The starting design is a nanobody that sits against the bulb-type lectin domain of mannose-specific lectin 3 from Crocus vernus, touching it with all three CDR loops and part of its framework.

Target sequence: RNVLFSSQVMYDNAQLATRDYSLVMRDDCNLVLTKGSKTNIVWESGTSGRGQHCFMRLGHSGELDITDDRLNTVFVSNTVGQEGDYVLILQINGQAVVYGPAVWST

Starting binder sequence: EVQLVESGGGLVQPGGSLTLSCAASGSISPGFPAAWYRQAPGKKRELVAGIIGDSRIYYMDSVKGRFTISRDNAKNSVYLQMNSLRAEDTAVYYCAAPSERSPREKYWGQGTLVTVSS

Predicted complex (target, then binder):
């Protein structure tokens, strides 16, 4: 699984993965992208310890956020688009990218 | 936008039970993250229970074993089953959900009063 749709959440060490890349919403409240091993961090939200039972979600504005169990925001991507449906893809080149909004459907 | 409407409050004797409901309407996704808060007279609003996705549920210590949070995604509703009620549970209970558009914002319901009294 390398795709997260808008309104979906990740928590409790859930991950997106492709090849040897992994994007993990760790239970310490840090969103971490690794290559090869869990110790080779290539990107992180930097939010370790900032909340309890944190979850990451992709909003309908295209913004990715991390929220704690008191519904307080601990991280935002600060990327706001038009309202719509978005997708986060962990690509085979190791980039995690948000695409959208959807412009056509059946 | 999003509206949250609580219901199910009332007067109940100690040891009794109530079920609170929070119905969400507007542009909110099924399975939205939600929490119940309560505010007793003269006290700060406090977190009671929360539900994230299908399986992440948490409770404040004083309600563990007595309260159960659940949801019905088909009805866009979140529930709080309150058993073994005590006088200290008397409060206005609020449902909250984080905004999908403005991550620093929460939607709040207007509250439903629970009174536990002999």
């Amino acid at each position: 699984r390398n795709v997260l749709f808008s309104s979906q959440v990740m928590y409790d060490n859930a991950q997106l993965a492709t090849r040897d890349y992994s994007l993990v919403m760790r239970d310490d409240c840090n969103l971490v992208l690794t290559k090869g091993s869990k110790t080779n961090i290539v990107w992180e939200s930097g939010t370790s310890g900032r909340g309890q039972h944190c979850f990451m979600r992709l909003g309908h504005s295209g913004e990715l956020d991390i929220t704690d169990d008191r519904l307080n925001t601990v991280f935002v991507s600060n990327t706001v688009g038009q309202e719509g449906d978005y997708v986060l893809i962990l690509q085979i080149n190791g980039q995690a990218v948000v695409y959208g909004p959807a412009v056509w459907s059946t | 936008e999003v509206q949250l409407v609580e219901s199910g409050g009332g007067l109940v004797q100690p040891g009794g039970s109530l079920t609170l409901s929070c119905a969400a309407s507007g542009s909110i996704s099924p399975g939205f993250p939600a929490a119940w808060y309560r505010q007793a007279p003269g006290k700060k609003r406090e977190l009671v229970a929360g539900i994230i996705g299908d399986s992440r549920i948490y409770y404040m210590d004083s309600v563990k074993g007595r309260f159960t949070i659940s949801r019905d995604n088909a009805k866009n509703s979140v529930y709080l089953q309150m058993n073994s009620l005590r006088a200290e549970d008397t409060a206005v209970y609020y449902c909250a959900a984080p905004s999908e558009r403005s991550p620093r914002e929460k939607y709040w319901g207007q509250g439903t009063l629970v009174t536990v009294s002999s």

Numbering runs sequentially along each chain, with no antibody scheme. The binder's CDR1 meets target S7, F55 and L71, while CDR2 covers target Y11, D12, H53, F55 and D69. Framework residues Y37 and L47 hold target R70, and CDR3 stretches from target L71 past R57 to E83.

All structures and outcomes here are computational predictions, not measurements. Each candidate is made from the incumbent, the best design so far, and compared with it. Changes always refer to binder residues.

Binder P33 in CDR1 rests on target F55, and R104 in CDR3 rests on target T73. What is the impact of P33I/R104S on binding strength? Predicted strength is essentially unaffected. Both replacements keep those partners, and the S104 backbone adds a hydrogen bond to target D65. Binder A35 leaves target L71, however, so gains and losses may cancel.

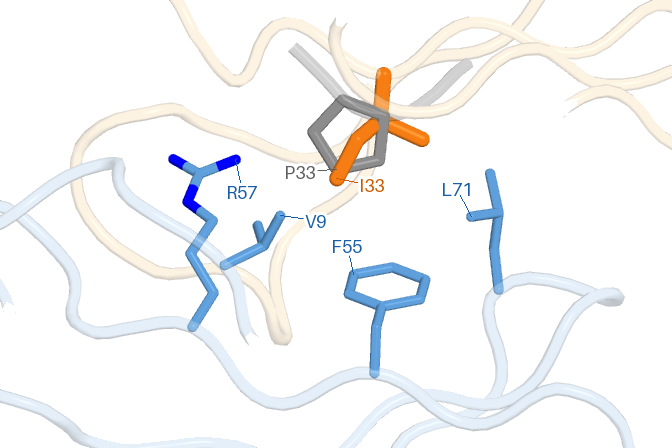
P33I is shown beside target F55, R57 and L71, with the old side chain gray, the new one orange and target residues blue. In every panel, a dashed line is a polar contact in that particular model; the description keeps to bonds found in a majority of the models.

In CDR2, G53 only grazes target Y11, while Y58 lies against target D69 and hydrogen-bonds to its backbone. Does G53Q/Y58H make the binder bind better? No, predicted binding stays about the same. Q53 reaches target V9 and hydrogen-bonds to Y11, but the shorter H58 trades target D69 for H53, which may offset the gain.

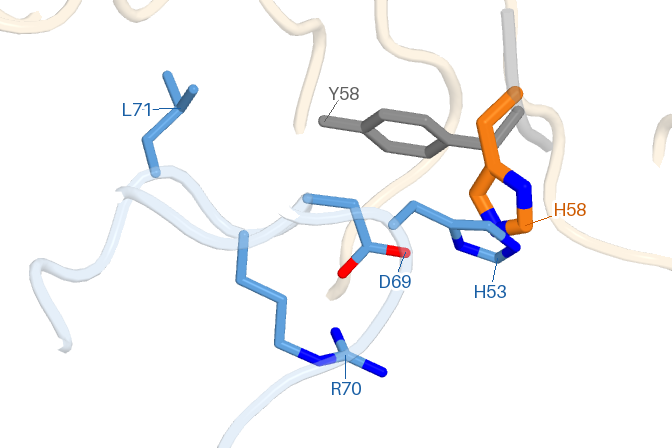
Y58H is shown with target H53, D69, R70 and L71.

G53Q/K106M pairs the same glycine replacement with a change to CDR3's K106, which leans on target L71 and hydrogen-bonds to N72. Is this candidate expected to keep, gain or lose binding? It is expected to keep it. Q53 again engages target V9 and Y11. Methionine preserves the nonpolar contact with target L71 but gives up the bond to N72, perhaps another even exchange.

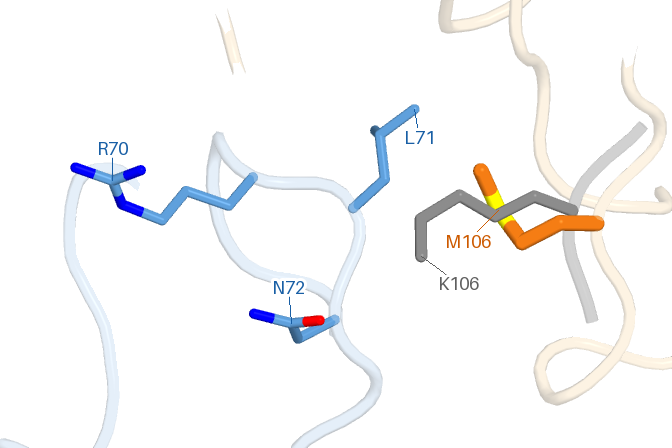
K106M appears beside target R70, L71 and N72.

Binder P33 touches target F55, and the backbone of CDR3's S99 hydrogen-bonds to target R57. Does P33W/S99Y hold the target more tightly? Seemingly not; its modelled grip stays similar. The broad tryptophan ring spans target F55 and L71, but Y99 scarcely reaches target R57 and binder Y37 loses its bond to target R70. Added packing may simply replace lost hydrogen bonding.

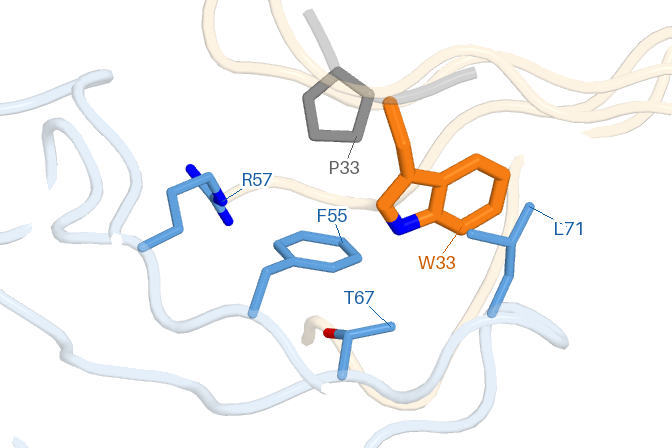
P33W is drawn with target F55, R57, T67 and L71.

In CDR3, E100 brushes target S7, R57 and G59 through S61. P103 sits on target E63, D65 and V76, with a backbone hydrogen bond to T73. Does E100W/P103D show enhanced affinity over the incumbent? No, predicted affinity is comparable. W100 settles against target S61, E63 and V80, while D103 makes no lasting contact. Aspartate plausibly avoids this acidic patch, with tryptophan making up the difference.

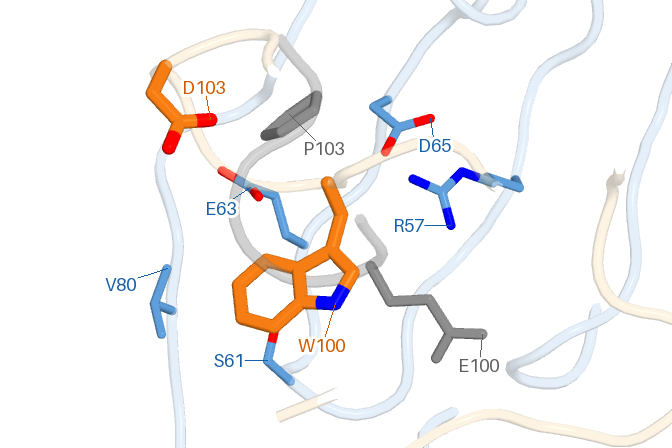
E100W/P103D is shown near target S61, E63, D65 and V80, with the old binder laid onto the new pose.

What would you expect if that loosely held glutamate alone were changed, as E100K? Expect weaker binding, likely. K100 lies against target H60 and forms a backbone-to-backbone hydrogen bond with it, but binder P98 leaves target R57 and binder A35 leaves target L71. A positive charge so near target R57 may be unfavorable.

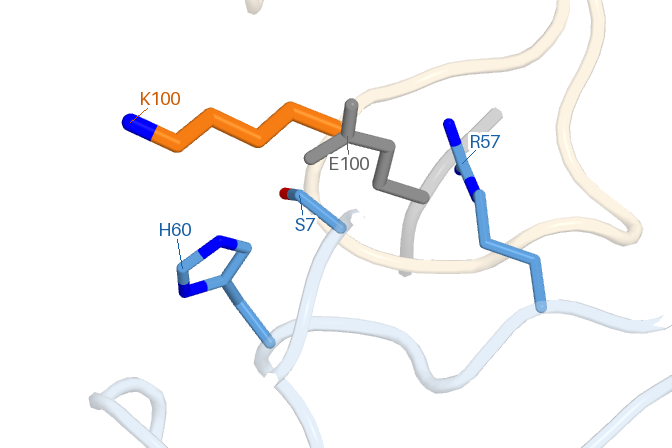
E100K is shown with target S7, R57 and H60.

E100D shortens the same side chain beside target R57 and H60 while keeping its negative charge. What is its impact on binding strength? Computed strength is about unchanged. D100 makes the same contacts with target H60 as lysine did, which supports the inference that lysine's charge or length was the difficulty.

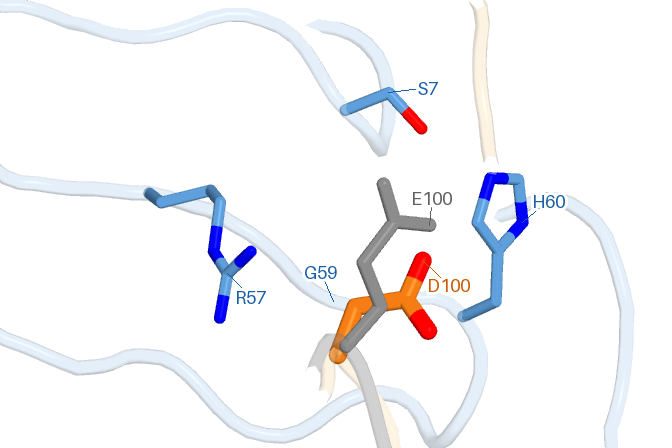
E100D appears among target S7, R57, G59 and H60.

Binder G53 hardly meets target Y11, whereas P103 fits against target E63, D65 and V76 and bonds to T73. Does G53M/P103Y make the binder bind better? No, it is predicted to bind worse. No reliable pose emerges, so contacts cannot explain the decline, and neither change can be singled out.

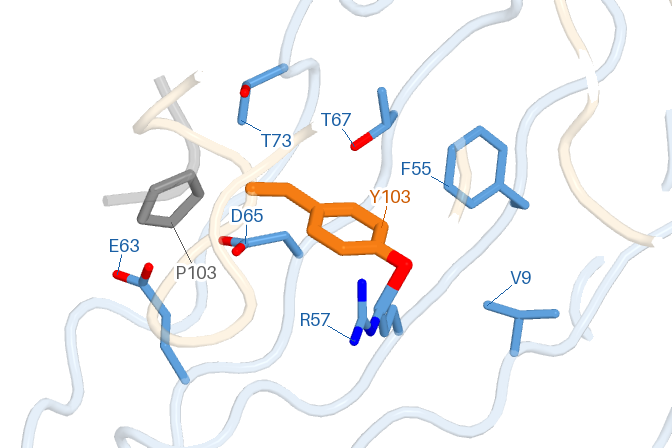
P103Y is drawn with target R57, E63, D65 and T73.

S27R/P103Y replaces that same proline along with CDR1's S27, which has no stable target partner. Should this candidate keep, gain or lose binding? It is predicted to lose a little. R27 forms a salt bridge with target E83, though binder R101 stops packing there. Y103 contacts target E63, T73 and V76 and hydrogen-bonds to N78, but leaves D65. Both candidates carrying Y103 decline, hinting that its bulk fits poorly, though neither isolates it.

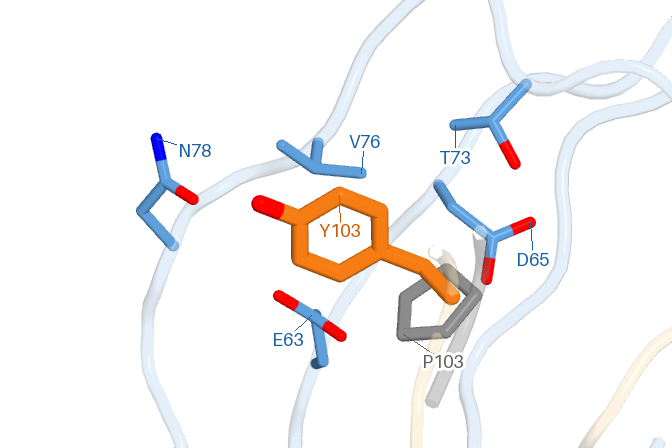
P103Y is shown beside target E63, D65, T73, V76 and N78.

CDR2's I52 nestles against target Y11 and F55, and binder K106 engages target L71 and N72. Does I52Y/K106D hold on more tightly? Seemingly not; the predicted grip is similar. Y52 leaves target F55, touching Y11 and H53 and bonding to the latter's backbone. D106 keeps target L71 and pairs with the positive charge of R57. The pose shifts, bringing in binder F32, so this may be a different but equivalent fit.

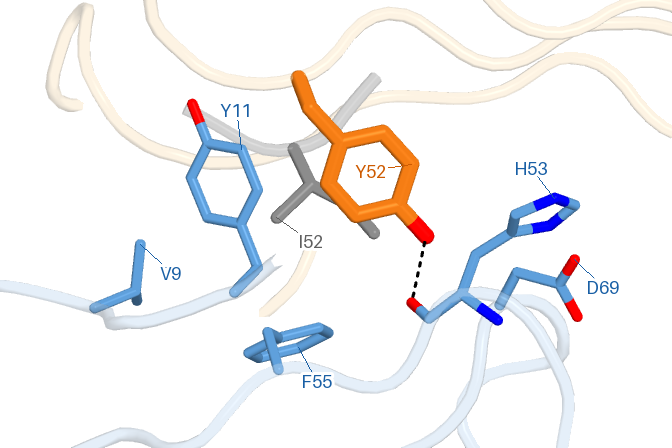
I52Y appears with target V9, Y11, H53 and F55.

Binder I52 contacts target Y11 and F55, while CDR3's R101 forms a salt bridge with target E83. Does I52V/R101Y show enhanced affinity over the incumbent? Yes, predicted affinity is enhanced, and this candidate replaces the starting design as incumbent. V52 keeps both partners and adds target V9. Y101 gives up the salt bridge but lies against target H60 and E83, its backbone bonding to S61. A compact hydrophobe and a broad ring may each fit their patch better, although their contributions cannot be separated.

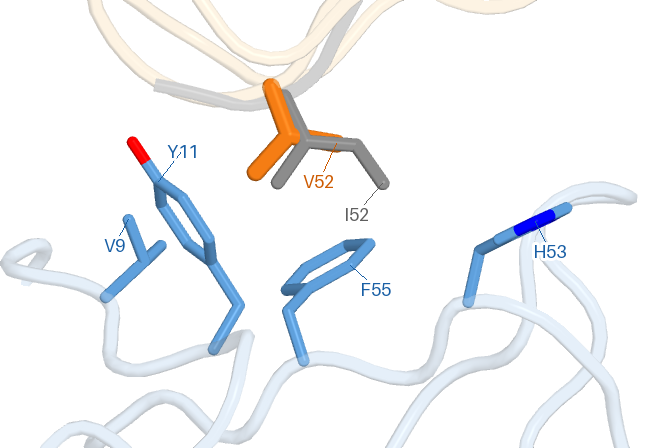
I52V is shown with target V9, Y11, H53 and F55.

Binder P33 still rests on target F55, and Y101 now engages target H60, S61 and E83. What would you expect from P33W/Y101M? Expect roughly unchanged binding. W33 again spans target F55 and L71, while M101 moves onto target S61 and V80. Binder A35 and Y37 lose contacts, as in the earlier W33 candidate, suggesting that the large ring displaces about as much as it adds.

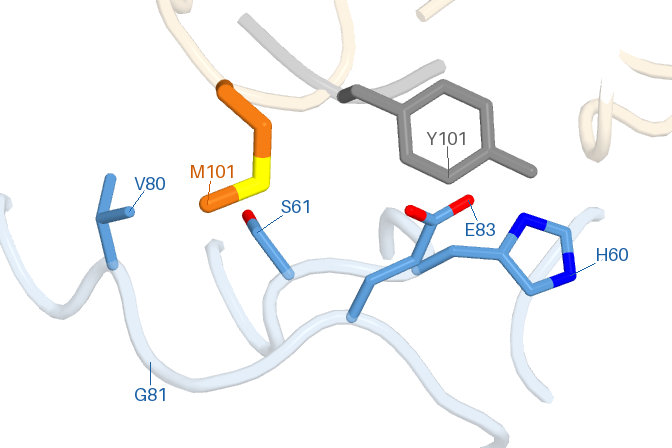
Y101M is drawn beside target H60, S61, V80 and E83.

Near the start of CDR3, P98 lies against target R57 and L71. What is the impact of P98L on binding strength? Predicted strength decreases. Leucine keeps both partners, but CDR2 loses packing against target Y11, D12 and D69. Removing proline's rigidity may, in this version of the loop, alter how the rest of the binder sits.

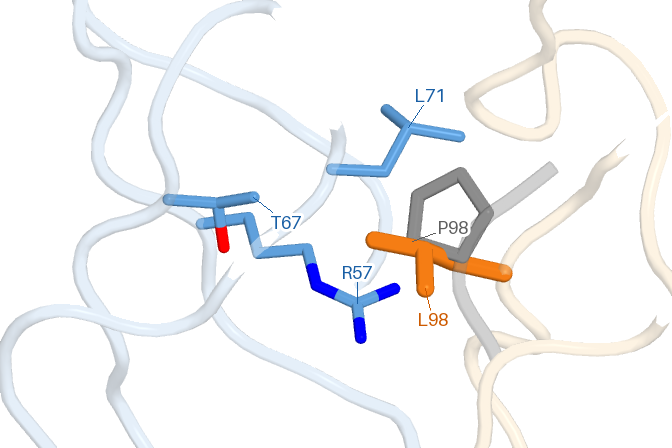
P98L appears with target R57, T67 and L71.

Binder V52 covers target V9, Y11 and F55, and K106 hydrogen-bonds to target N72 and the L71 backbone. Does V52F/K106R make the binder bind better? No, predicted binding is far worse. F52 keeps target F55 but exchanges V9 and Y11 for D69. R106 stays on target L71 and bonds to T73 in place of N72. A nonpolar ring beside an acid may be costly, especially as binder Y58 loses its packing there, but arginine could share the blame.

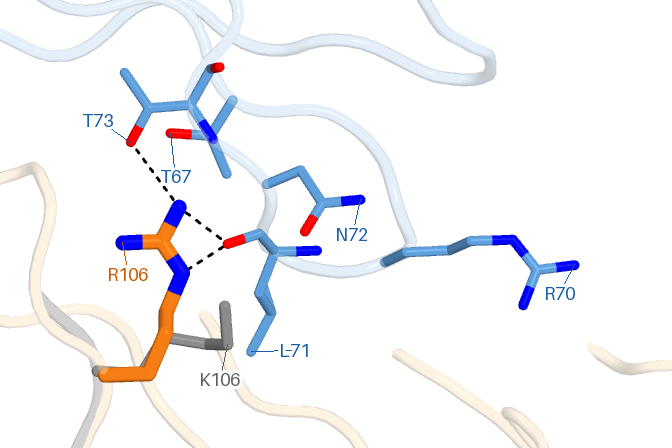
K106R is shown among target R70, L71, N72 and T73.

Binder Y58 leans on target D69 and bonds to its backbone. Is Y58K expected to keep, gain or lose binding? It is expected to gain slightly, and it becomes the incumbent. Lysine stays against target D69 and forms a salt bridge with it. With no other contacts changing, the complementary charge is the likely reason.

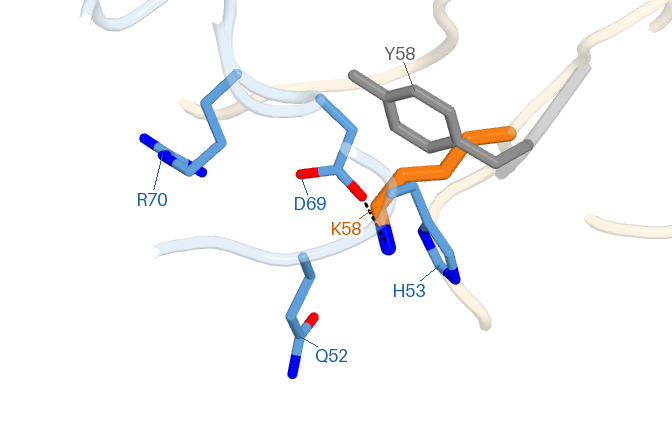
Y58K is drawn with target H53, D69 and R70.

Binder P98 touches target R57 and L71, while E100 now hydrogen-bonds to target H60 through both backbone and side chain. Does P98L/E100S hold the target more tightly? Seemingly yes, by a slight predicted margin, and both changes pass into the incumbent. L98 touches only target L71, and S100 retains just the backbone bond to target H60. Binder Y101 gains a backbone-to-backbone bond with target S61. Since P98L alone was unfavorable, the small serine may help the loop accommodate leucine, though the binder now also carries K58.

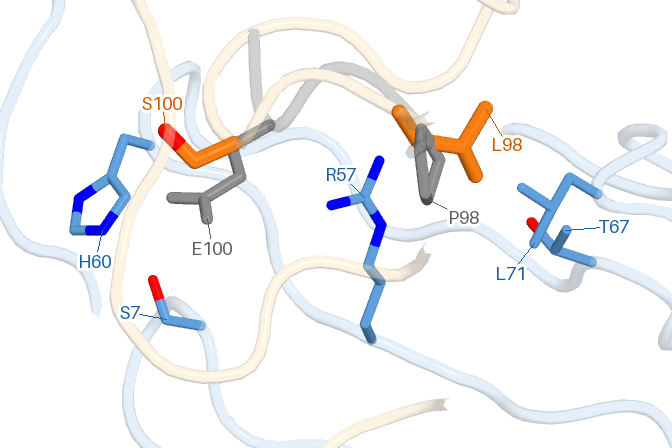
P98L/E100S is shown with target R57, H60, T67 and L71.

Binder S100 bonds to the target's H60 backbone. R104 now forms a salt bridge with target E63, rests on V76 and hydrogen-bonds to N78. Does S100L/R104H show enhanced affinity over the incumbent? No, computed affinity is diminished. L100 keeps the backbone bond and adds packing on target H60, but H104 retains only target V76. Binder K58 also loses its salt bridge. The missing charge pairs are a plausible cause, though leucine may contribute.

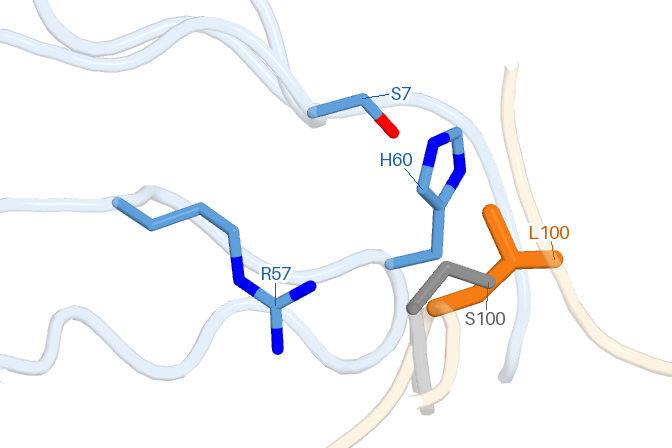
S100L appears beside target S7, R57 and H60.

In CDR2, S55 just skims target Y11, while K58 touches target H53 and pairs with D69. What would you expect from S55D/K58Y? Expect roughly unchanged binding, so the incumbent stays. D55 hydrogen-bonds to target Y11, and Y58 keeps both neighbors without the salt bridge. The new bond may compensate for giving up lysine's small advantage.

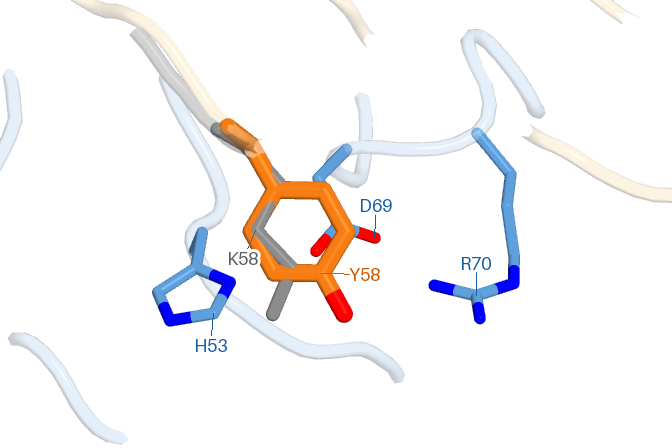
K58Y is shown with target H53, D69 and R70.

The best design overall is I52V/Y58K/P98L/E100S/R101Y. It is predicted to bind far better than the starting design, and confidence in its modelled interface is moderate.

Final binder sequence: EVQLVESGGGLVQPGGSLTLSCAASGSISPGFPAAWYRQAPGKKRELVAGIVGDSRIKYMDSVKGRFTISRDNAKNSVYLQMNSLRAEDTAVYYCAALSSYSPREKYWGQGTLVTVSS

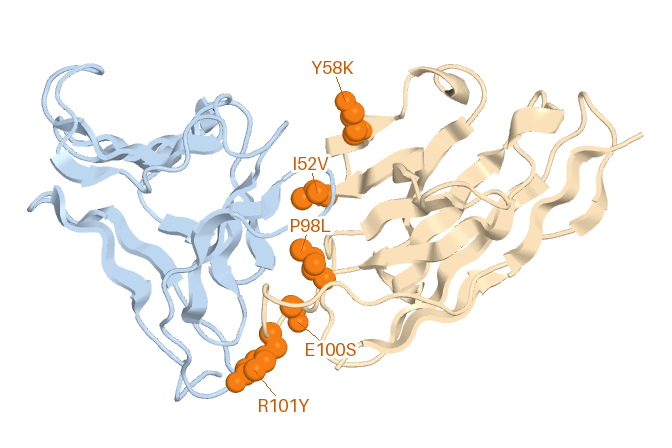
The whole final complex shows the target in pale blue and the binder in pale orange, with side chains that differ from the start as orange spheres.

For this target, the predictions favor compact nonpolar side chains over its hydrophobic center: binder P33 and V52 on target F55, and binder A35 on target L71. Around that center they favor positive charges facing the target's acids, with binder R56, K58 and R104 meeting target D12, D69 and E63, respectively. Of those pairings, only K58 is tested alone, and its benefit is slight. Binder Y37, L47 and K106 hold the target's loop from R70 to N72.

In CDR3, the favored arrangement has the backbone of binder positions 99 to 101 hydrogen-bonding to target R57, H60 and S61. It uses a small serine at 100 and a tyrosine at 101, although methionine there is tolerated alongside W33. Leucine at 98 is favored only in the design that also carries S100 and K58.

The predictions argue against lysine at binder position 100 and P98L on its own. Less certainly, because the changes come in pairs, they also disfavor tyrosine at 103, S100L/R104H and especially V52F/K106R. Larger side chains often make new contacts at the expense of existing ones, so the predictions favor changes that fit the surface while leaving neighboring contacts largely in place.